The target was a bacterial MmeI-like N-terminal domain-containing protein.

Target sequence: MALSWNEIRDRALTFSKEWADTSNEGADAKPFLVEFFNVFGVSRKKMASFEHRVKKLDAHDGYIDLLWKGNILIEMKSRGKSLDKAFTQAKDYLHGLKQHELPKYILVSDFETFRLHDLEEDSIVEFKLSELVQNVQHFASLLGYQKKVY

Starting nanobody, numbered sequentially along the chain: QVQLQESGGGLVQAGGSLRLSCAASERILLLFAMGWFRQGPGKEREFAAAIRPRTGKTYYADSVKGRFTISRDNDKNTVYLQMNSLKPDDTAVYYCAAKEPSPSPDRPPDDWADYWGQGTQVTVSS

Structure prediction before any mutation:
């Protein structure tokens, strides 16, 4: 069920406070991403339909934390790790996908900094977890919400 | 390593047509923005056309809009520039260009593309 933008902002504030101190303790990305999507009203049942901890083949070691085919690929890193390298690894994974499976977005994050890549427009929005409330509208297209223009 | 090779240039009379091709050495058309630039005699290199990777949305400079069409064939890893109603002012070396998605927001401001072809000459006679 779609949420109002006021409810999304309220959930974003609660989420950002809850997770403020997570990154350096080896945080499990799965609970983080479940709660992140809950900010936008995505249920745990819907979250289960995504591909989680997708192993990379041959070219690079490691995992892609979440793939929603045709929509978004998410790669989480420990705090302080290079998000540029995370993006490069995520981008290289796309070579194995069919055209209709290619995501519109790549999100890379170290639990503190979010870097959202719009692959179609080749644009980047970067913000901190503490700024999520001000940045929730960047996810509108992905999640079927209309952006507010003010 | 990405390499781009243009072909299809030549001499054509005003009002005529040419189709340029750009073959890429790797499968990049679904992931990279592709474009055509041109440099006329004594002029700076200028944008002509581009095509976005996923949707194939196209963009054109005002000077070529309605006359040029950029397209791609992902199976052949080739980008095309169909040039119609050619004018002497279209005389230039035409360059194929490719831009990979940027990993960070602090990219240098003045370079559209990461890879460039060698260029192919188009000459339009009156």

All structures and binding outcomes described here were computed, not measured.

With Leu31 to Ala in CDR1 and Thr55 to Phe in CDR2, the nanobody was predicted to rank far below the starting design, which served as the reference. No reliable complex emerged. Leu31 had rested against the target's helical Leu94 and His95, while Thr55 had hydrogen-bonded to the target's Glu120. Alanine offers less nonpolar surface and phenylalanine has no hydroxyl, so either mutation could have been responsible. Neither was kept.

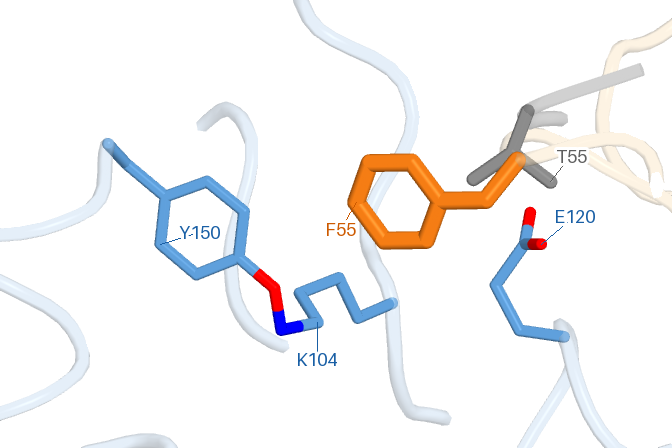
Thr55 to Phe near the target's Lys104 and Glu120, with the old side chain gray, the new one orange and target residues blue. Throughout, dashed lines are the polar contacts of just the one model drawn; the text goes by what most predictions agree on, which may be fewer bonds.

A variant combining Arg52 to Lys, Pro53 to Tyr and Thr55 to Trp, all in CDR2, was expected to come out ahead of the reference. Lys52 preserved the arginine's salt bridge to the target's Glu121 and added a hydrogen bond to the Glu120 backbone. Trp55 gave up the threonine's hydrogen bonds but laid its broad ring against the target's Leu119 and Glu120, while Tyr53 made no lasting contact. In CDR1, Leu30 moved onto the target's Leu94 and His95. The gain could not be assigned to one mutation, and all three entered the new reference.

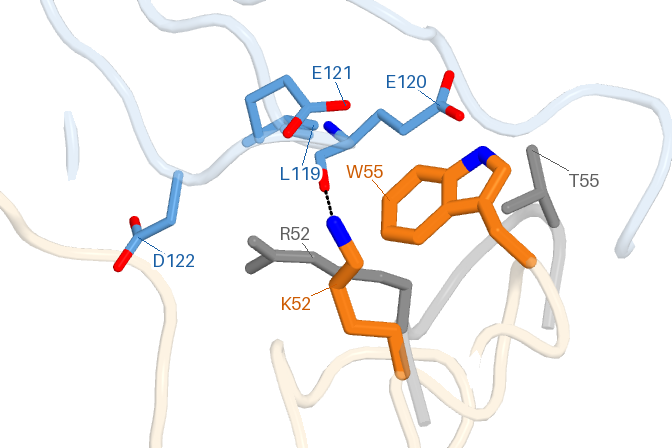
Arg52 to Lys and Thr55 to Trp beside the target's Leu119, Glu120 and Glu121.

The variant carrying Leu30 to Gln, Trp55 to Asn and, in CDR3, Pro101 to Arg performed far worse than the reference in the predictions. It had no dependable binding pose. Each mutation put a polar or charged group where a largely nonpolar one had packed: Leu30 against the target's Leu94, His95 and Leu102, Trp55 against Leu119 and Glu120, and Pro101 against Phe87, Lys91 and Leu119. Weakening these patches together probably cost too much.

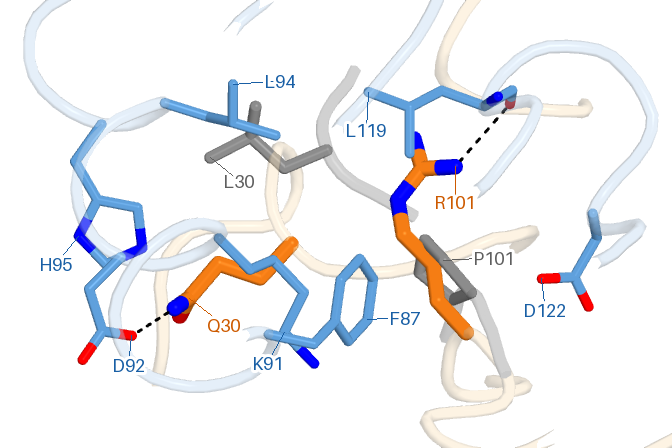
Pro101 to Arg and Leu30 to Gln, with the target's Phe87, Lys91, Leu94 and His95.

Leu30 to Trp with Trp55 to His was a large predicted regression from the reference. Again the complex could not be modelled with confidence. Tryptophan may have been too bulky for the leucine's place among the target's Leu94, His95 and Leu102, and histidine too small and polar to cover Leu119. The two effects could not be separated.

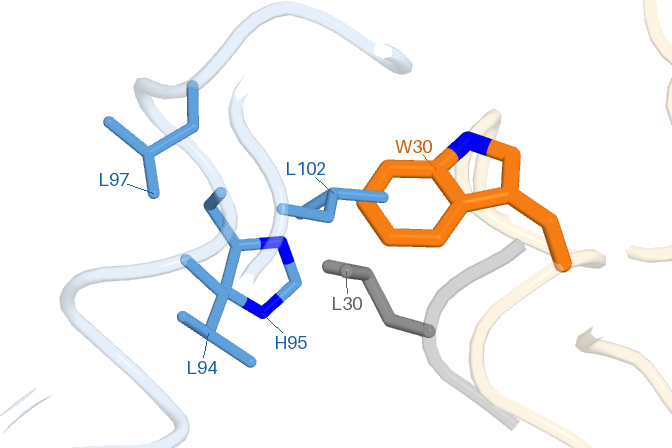
Leu30 to Trp, laid onto the earlier design's pose, near the target's Leu94, His95 and Leu102.

With Lys52 to Arg alone, the binder likely ranked below the reference. The restored arginine hydrogen-bonded to the backbone of the target's Glu121, but lacked the lysine's salt bridge to that residue and its bond to the Glu120 backbone. The binder's Arg54 also lost its bond to the target's Pro103. Since the charge was unchanged, lysine's compact amino group probably suited this acidic loop better in the remodelled CDR2, and lysine stayed.

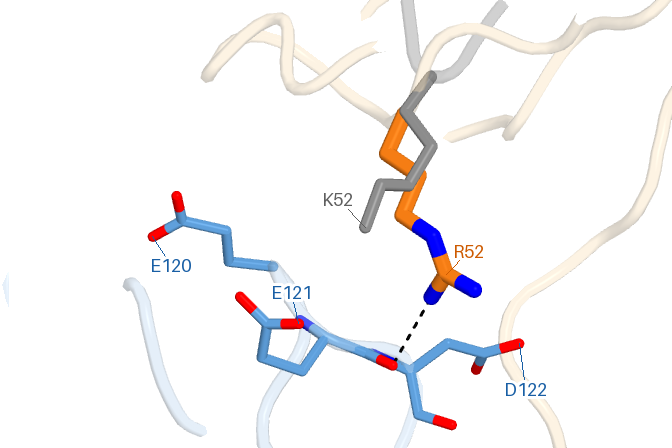
Lys52 to Arg beside the target's Glu120, Glu121 and Asp122.

If tested, Pro101 to Lys would be expected to fall far behind the reference. No credible pose was found. The proline ring had nestled among the target's Phe87, Lys91 and Leu119. Lysine would bring a long, positive side chain to a mostly nonpolar site already bordered by a lysine, and would release proline's restraint on the CDR3 backbone. This mutation alone sufficed to unsettle the modelled complex.

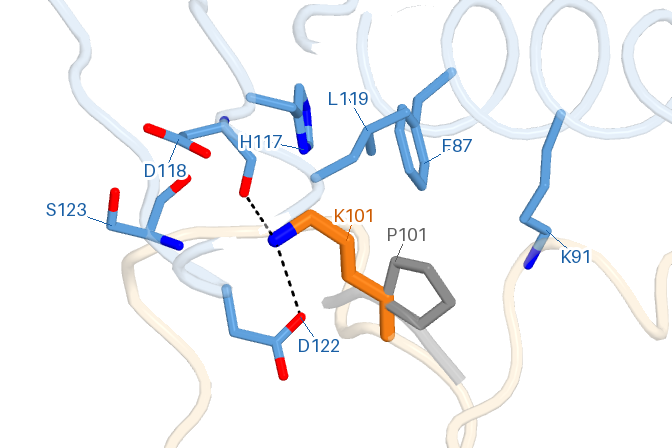
Pro101 to Lys among the target's Phe87, Lys91 and Leu119.

Against the target, the CDR1 variant Arg27 to Met was computed to perform far worse than the reference. Arg27 had donated hydrogen bonds to the backbone of the target's His95 and Leu97, where a helix gives way to a loop. Methionine, which has no such donors, made no lasting contact. The pose shifted and the binder's Leu30 left the target's Leu94 and His95, suggesting that the arginine held CDR1 in register.

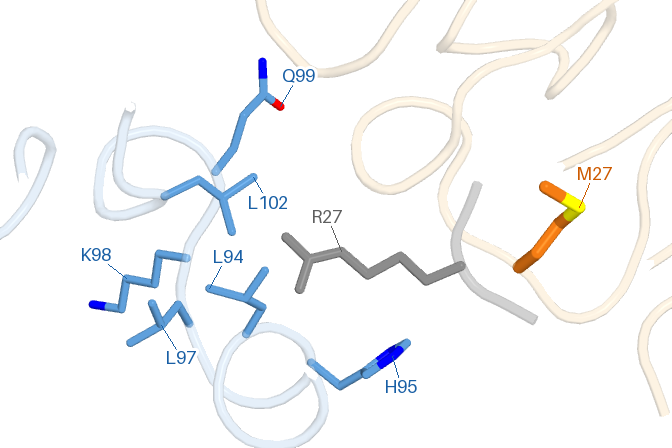
Arg27 to Met near the target's His95, Leu97 and Gln99.

Pro103 to Ile, in CDR3, was a predicted improvement on the reference. Isoleucine retained the contact with the target's Phe87 and the main-chain hydrogen bond to Arg115, and also packed against Asp84, which the proline in the reference did not. A larger, branched nonpolar side chain apparently filled the space along this helix better. The variant became the reference.

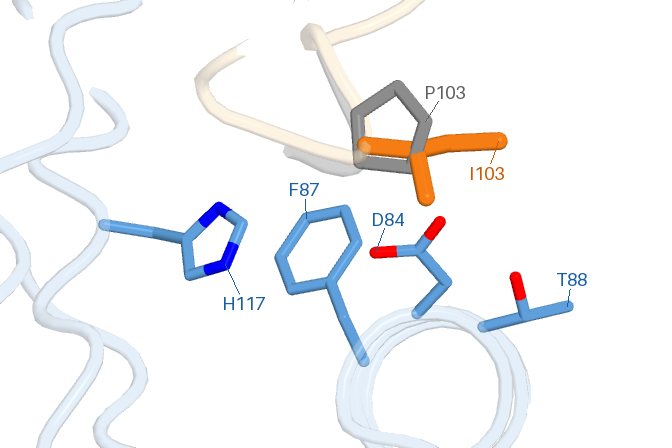
Pro103 to Ile against the target's Asp84 and Phe87.

With Phe32 to Tyr in CDR1, and Ile103 to Glu and Ser104 to Gly in CDR3, the binder was predicted to rank far below the reference. Its placement on the target was no longer reliable. Glu103 would put a negative charge by the target's Asp84 and Phe87, a plausible cause. However, tyrosine added a hydroxyl where Phe32 had packed against the target's Glu121 and Asp122, and glycine could have loosened the loop, even though Ser104 had made little contact.

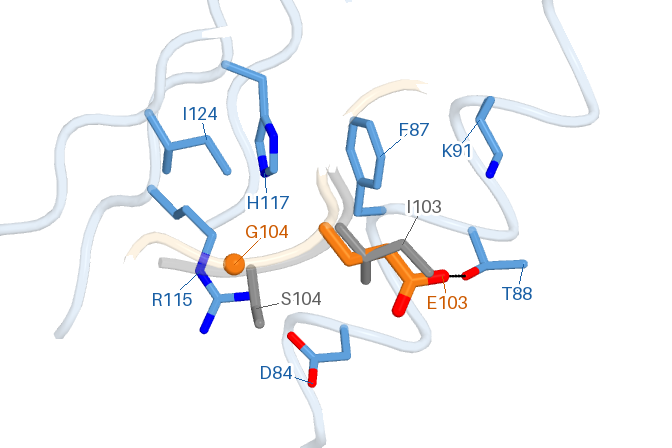
Ile103 to Glu and Ser104 to Gly near the target's Asp84, Phe87, Arg115 and Ile124.

A variant with Arg27 to Gln, Arg54 to Leu and Ser102 to Asn was expected to finish behind the reference. Gln27 only grazed the target's His95, without the arginine's backbone bonds. Leu54 still packed on the target's Leu102 and gained a main-chain bond to Gln99, but could not bond to the Leu102 and Pro103 backbone as Arg54 had. Asn102 engaged the target's Asp122 more extensively than serine, although neighboring Ile103 lost its bond to Arg115. The new contacts apparently did not repay the losses.

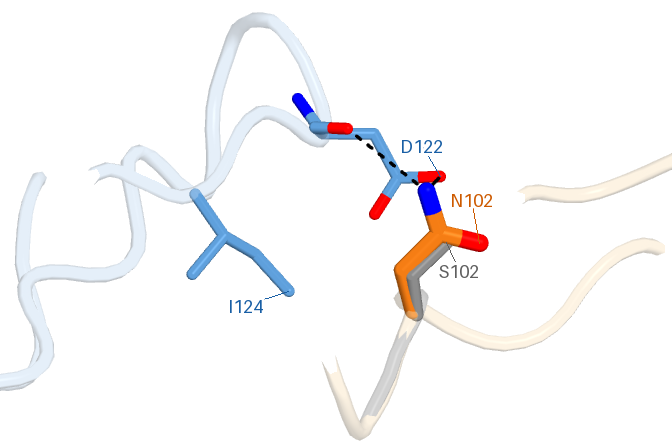
Ser102 to Asn beside the target's Asp122 and Ile124.

The Trp55 to Thr variant performed far worse than the reference in the modelling. Threonine, the starting residue, now scarcely reached the target's Glu120 and left Leu119 alone. The binder's Lys52 also lost its salt bridge, and Ser102 its side-chain bond to the target's Asp122. This isolated reversal suggested that the large indole ring both covered the target loop and supported contacts beyond it.

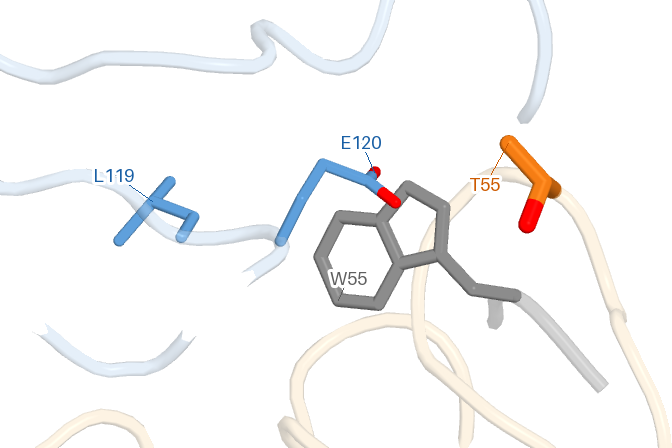
Trp55 to Thr next to the target's Leu119 and Glu120.

Tyr53 to Pro, another return to a starting residue, was a large computed regression. No trustworthy pose remained. Tyr53 had no persistent contact with the target, so the contacts did not explain this. Proline had been tolerated in the starting design, but its rigid backbone may have been incompatible with the arrangement CDR2 took once Lys52 and Trp55 were present.

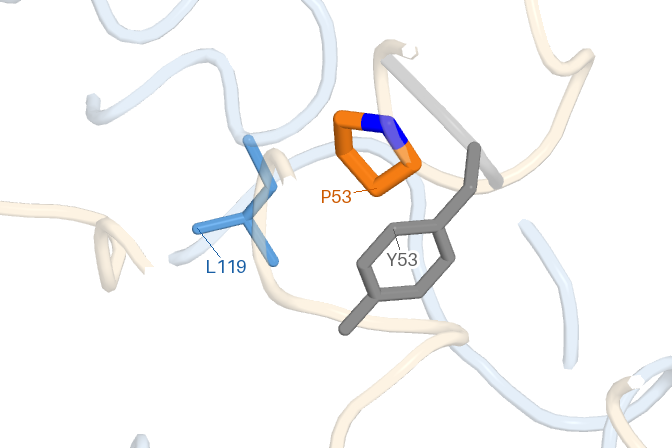
Tyr53 to Pro near the target's Leu119.

With Pro101 to Ala, the binder likely ranked far below the reference. Alanine only brushed the target's Leu119 and Asp122, whereas proline had packed against Lys91 and Leu119, and the salt bridge from the binder's Lys52 disappeared. Because a small, neutral residue also fared badly, charge alone seemed an insufficient explanation for the earlier lysine result. The position probably needed the proline ring's shape, its stiffness, or both.

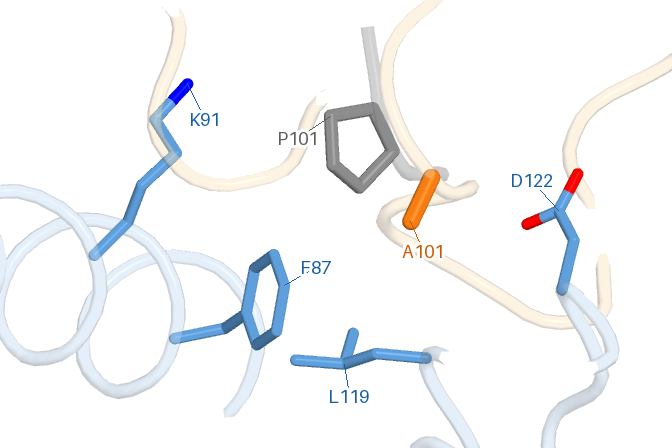
Pro101 to Ala among the target's Phe87, Lys91, Leu119 and Asp122.

The combination of Arg27 to Gln, Leu29 to Ile and Trp55 to His was expected to trail the reference by a wide margin. Gln27 made no lasting contact, Ile29 kept the target's Leu102 but lost Gln99, and His55 made only glancing contact with Glu120 and Glu121. A new salt bridge from the binder's Arg54 to the target's Glu120 did not rescue the variant. The result agreed with the single substitutions at positions 27 and 55, and said little about isoleucine.

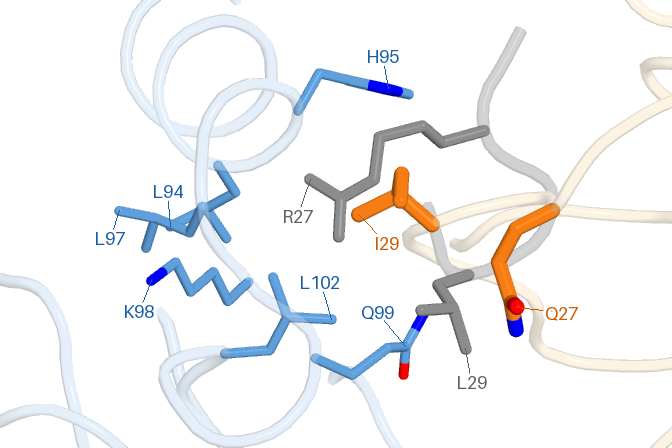
Leu29 to Ile and Arg27 to Gln near the target's His95, Leu97, Gln99 and Leu102.

Against the target, the variant with Leu30 to Arg and Arg54 to Ala was predicted to do far worse than the reference. The pose shifted, and Arg30 bonded to the backbone of the target's His95 and Leu97, while the binder's Arg27 lost its bonds to Leu94 and His95. Ala54 made a main-chain bond to the target's Gln99 but gave up the arginine's hold on Leu102 and Pro103. Arg30 thus seemed to duplicate an existing interaction at the price of the leucine's packing, though the loss of Arg54 may have mattered as much.

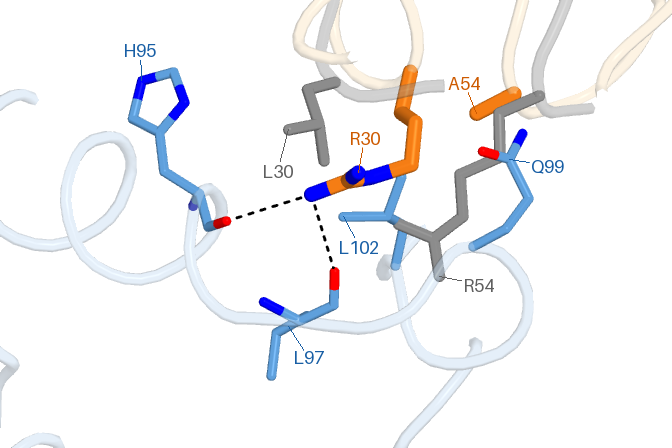
Leu30 to Arg and Arg54 to Ala near the target's His95, Leu97, Gln99 and Leu102, with the old binder laid onto the new pose.

Arg54 to Trp, Ile103 to Leu and Arg107 to Leu together made a large predicted step backward. The variant had no well-defined pose. Tryptophan was unlikely to reproduce the bonds from Arg54 to the target's Leu102 and Pro103 backbone, and leucine changed the shape presented to Asp84 and Phe87. Arg107 had no regular target contact but might have supported CDR3. Their separate contributions remained unknown.

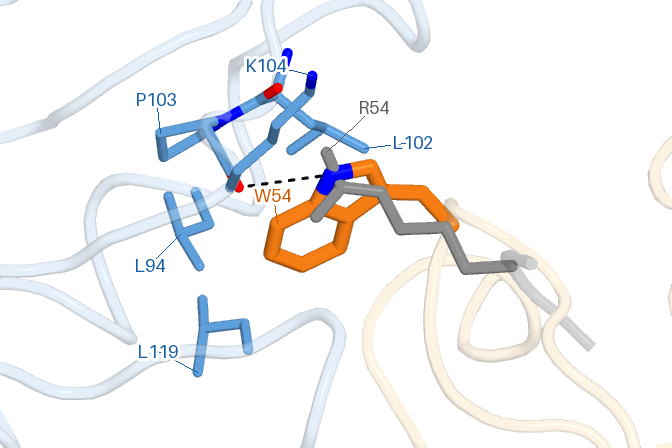
Arg54 to Trp near the target's Leu102, Pro103 and Lys104.

With Arg27 to Ile, Leu30 to Val and Arg54 to Leu, the binder was predicted to rank far below the reference. It too could not be placed confidently. Both arginines that had gripped the target's backbone were replaced by side chains unable to hydrogen-bond, and valine shortened the reach toward the target's Leu94, His95 and Leu102. Added hydrophobicity was apparently no substitute for those directed bonds.

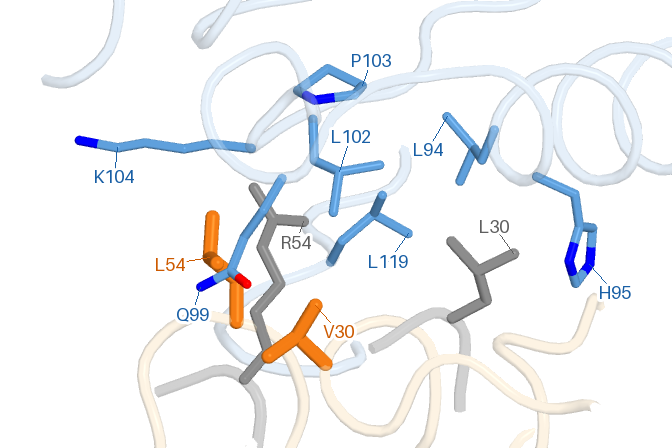
Arg54 to Leu and Leu30 to Val near the target's Leu94, His95, Leu102 and Pro103.

A variant with Leu29 to Asp and Met34 to Val, both in CDR1, was expected to come out ahead of the reference. Asp29 still lay against the target's Leu102 but no longer against Gln99, and the binder's Arg27 lost its bond to Leu94. Neither methionine nor valine at position 34 held a contact with the target. The contacts did not account for the gain, which may have come from a change within the nanobody. Both mutations were kept.

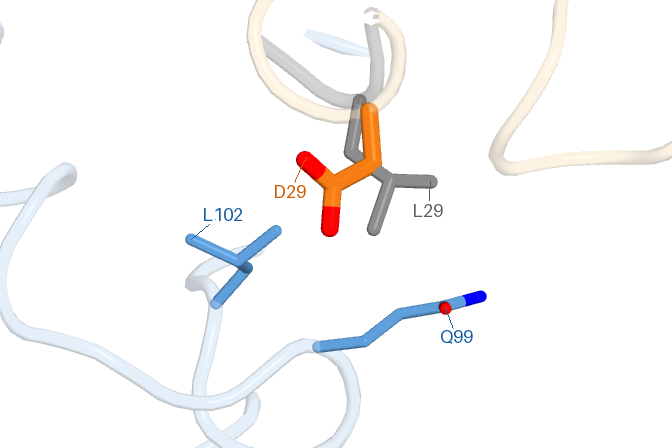
Leu29 to Asp beside the target's Gln99 and Leu102.

This variant was the best overall, with a confidently modelled interface and a predicted ranking far above the start. It carried Leu29 to Asp, Met34 to Val, Arg52 to Lys, Pro53 to Tyr, Thr55 to Trp and Pro103 to Ile.

Final sequence: QVQLQESGGGLVQAGGSLRLSCAASERIDLLFAVGWFRQGPGKEREFAAAIKYRWGKTYYADSVKGRFTISRDNDKNTVYLQMNSLKPDDTAVYYCAAKEPSISPDRPPDDWADYWGQGTQVTVSS

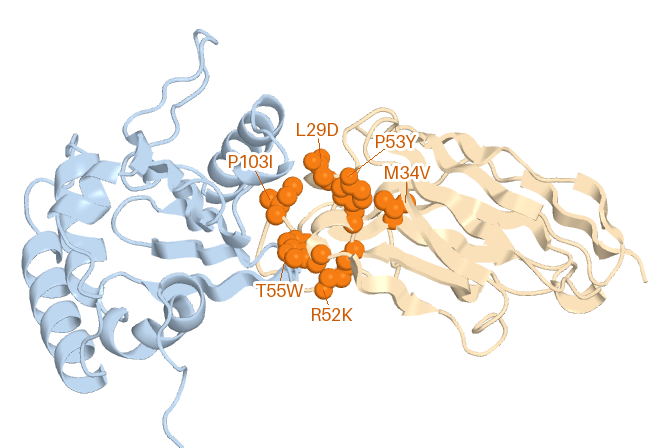
The whole final complex, with the target pale blue, the binder pale orange and side chains that differ from the start as orange spheres.

The predictions favored a binder that paired closely fitted nonpolar side chains with hydrogen bonds to the target's backbone. In CDR1, this meant Arg27 bonding to the target's His95 and Leu97, and Leu30 packing among Leu94, His95 and Leu102. In CDR2, it meant Lys52 and Trp55 on the target's Leu119 to Glu121 loop, Tyr53 in an apparently supporting role, and Arg54 bonding to Leu102 and Pro103. The evidence for Leu30 and Arg54 came only from combined mutations.

In CDR3, the models favored Pro101 among the target's Phe87, Lys91 and Leu119, and a branched nonpolar Ile103 against Asp84 and Phe87. Around them, the binder's Lys99 and Glu100 formed salt bridges to the target's Asp122 and Lys91 respectively, and Pro105 packed on Arg115 and Ile124, although none of these three was varied. The binder's Ser102 hydrogen-bonded to the target's His117 and Asp122.

The predictions argued against removing either backbone-binding arginine, shrinking Trp55, replacing Pro101, restoring proline at position 53, or putting charges at positions 30 and 103. New contacts gained at the expense of these features did not make up for them.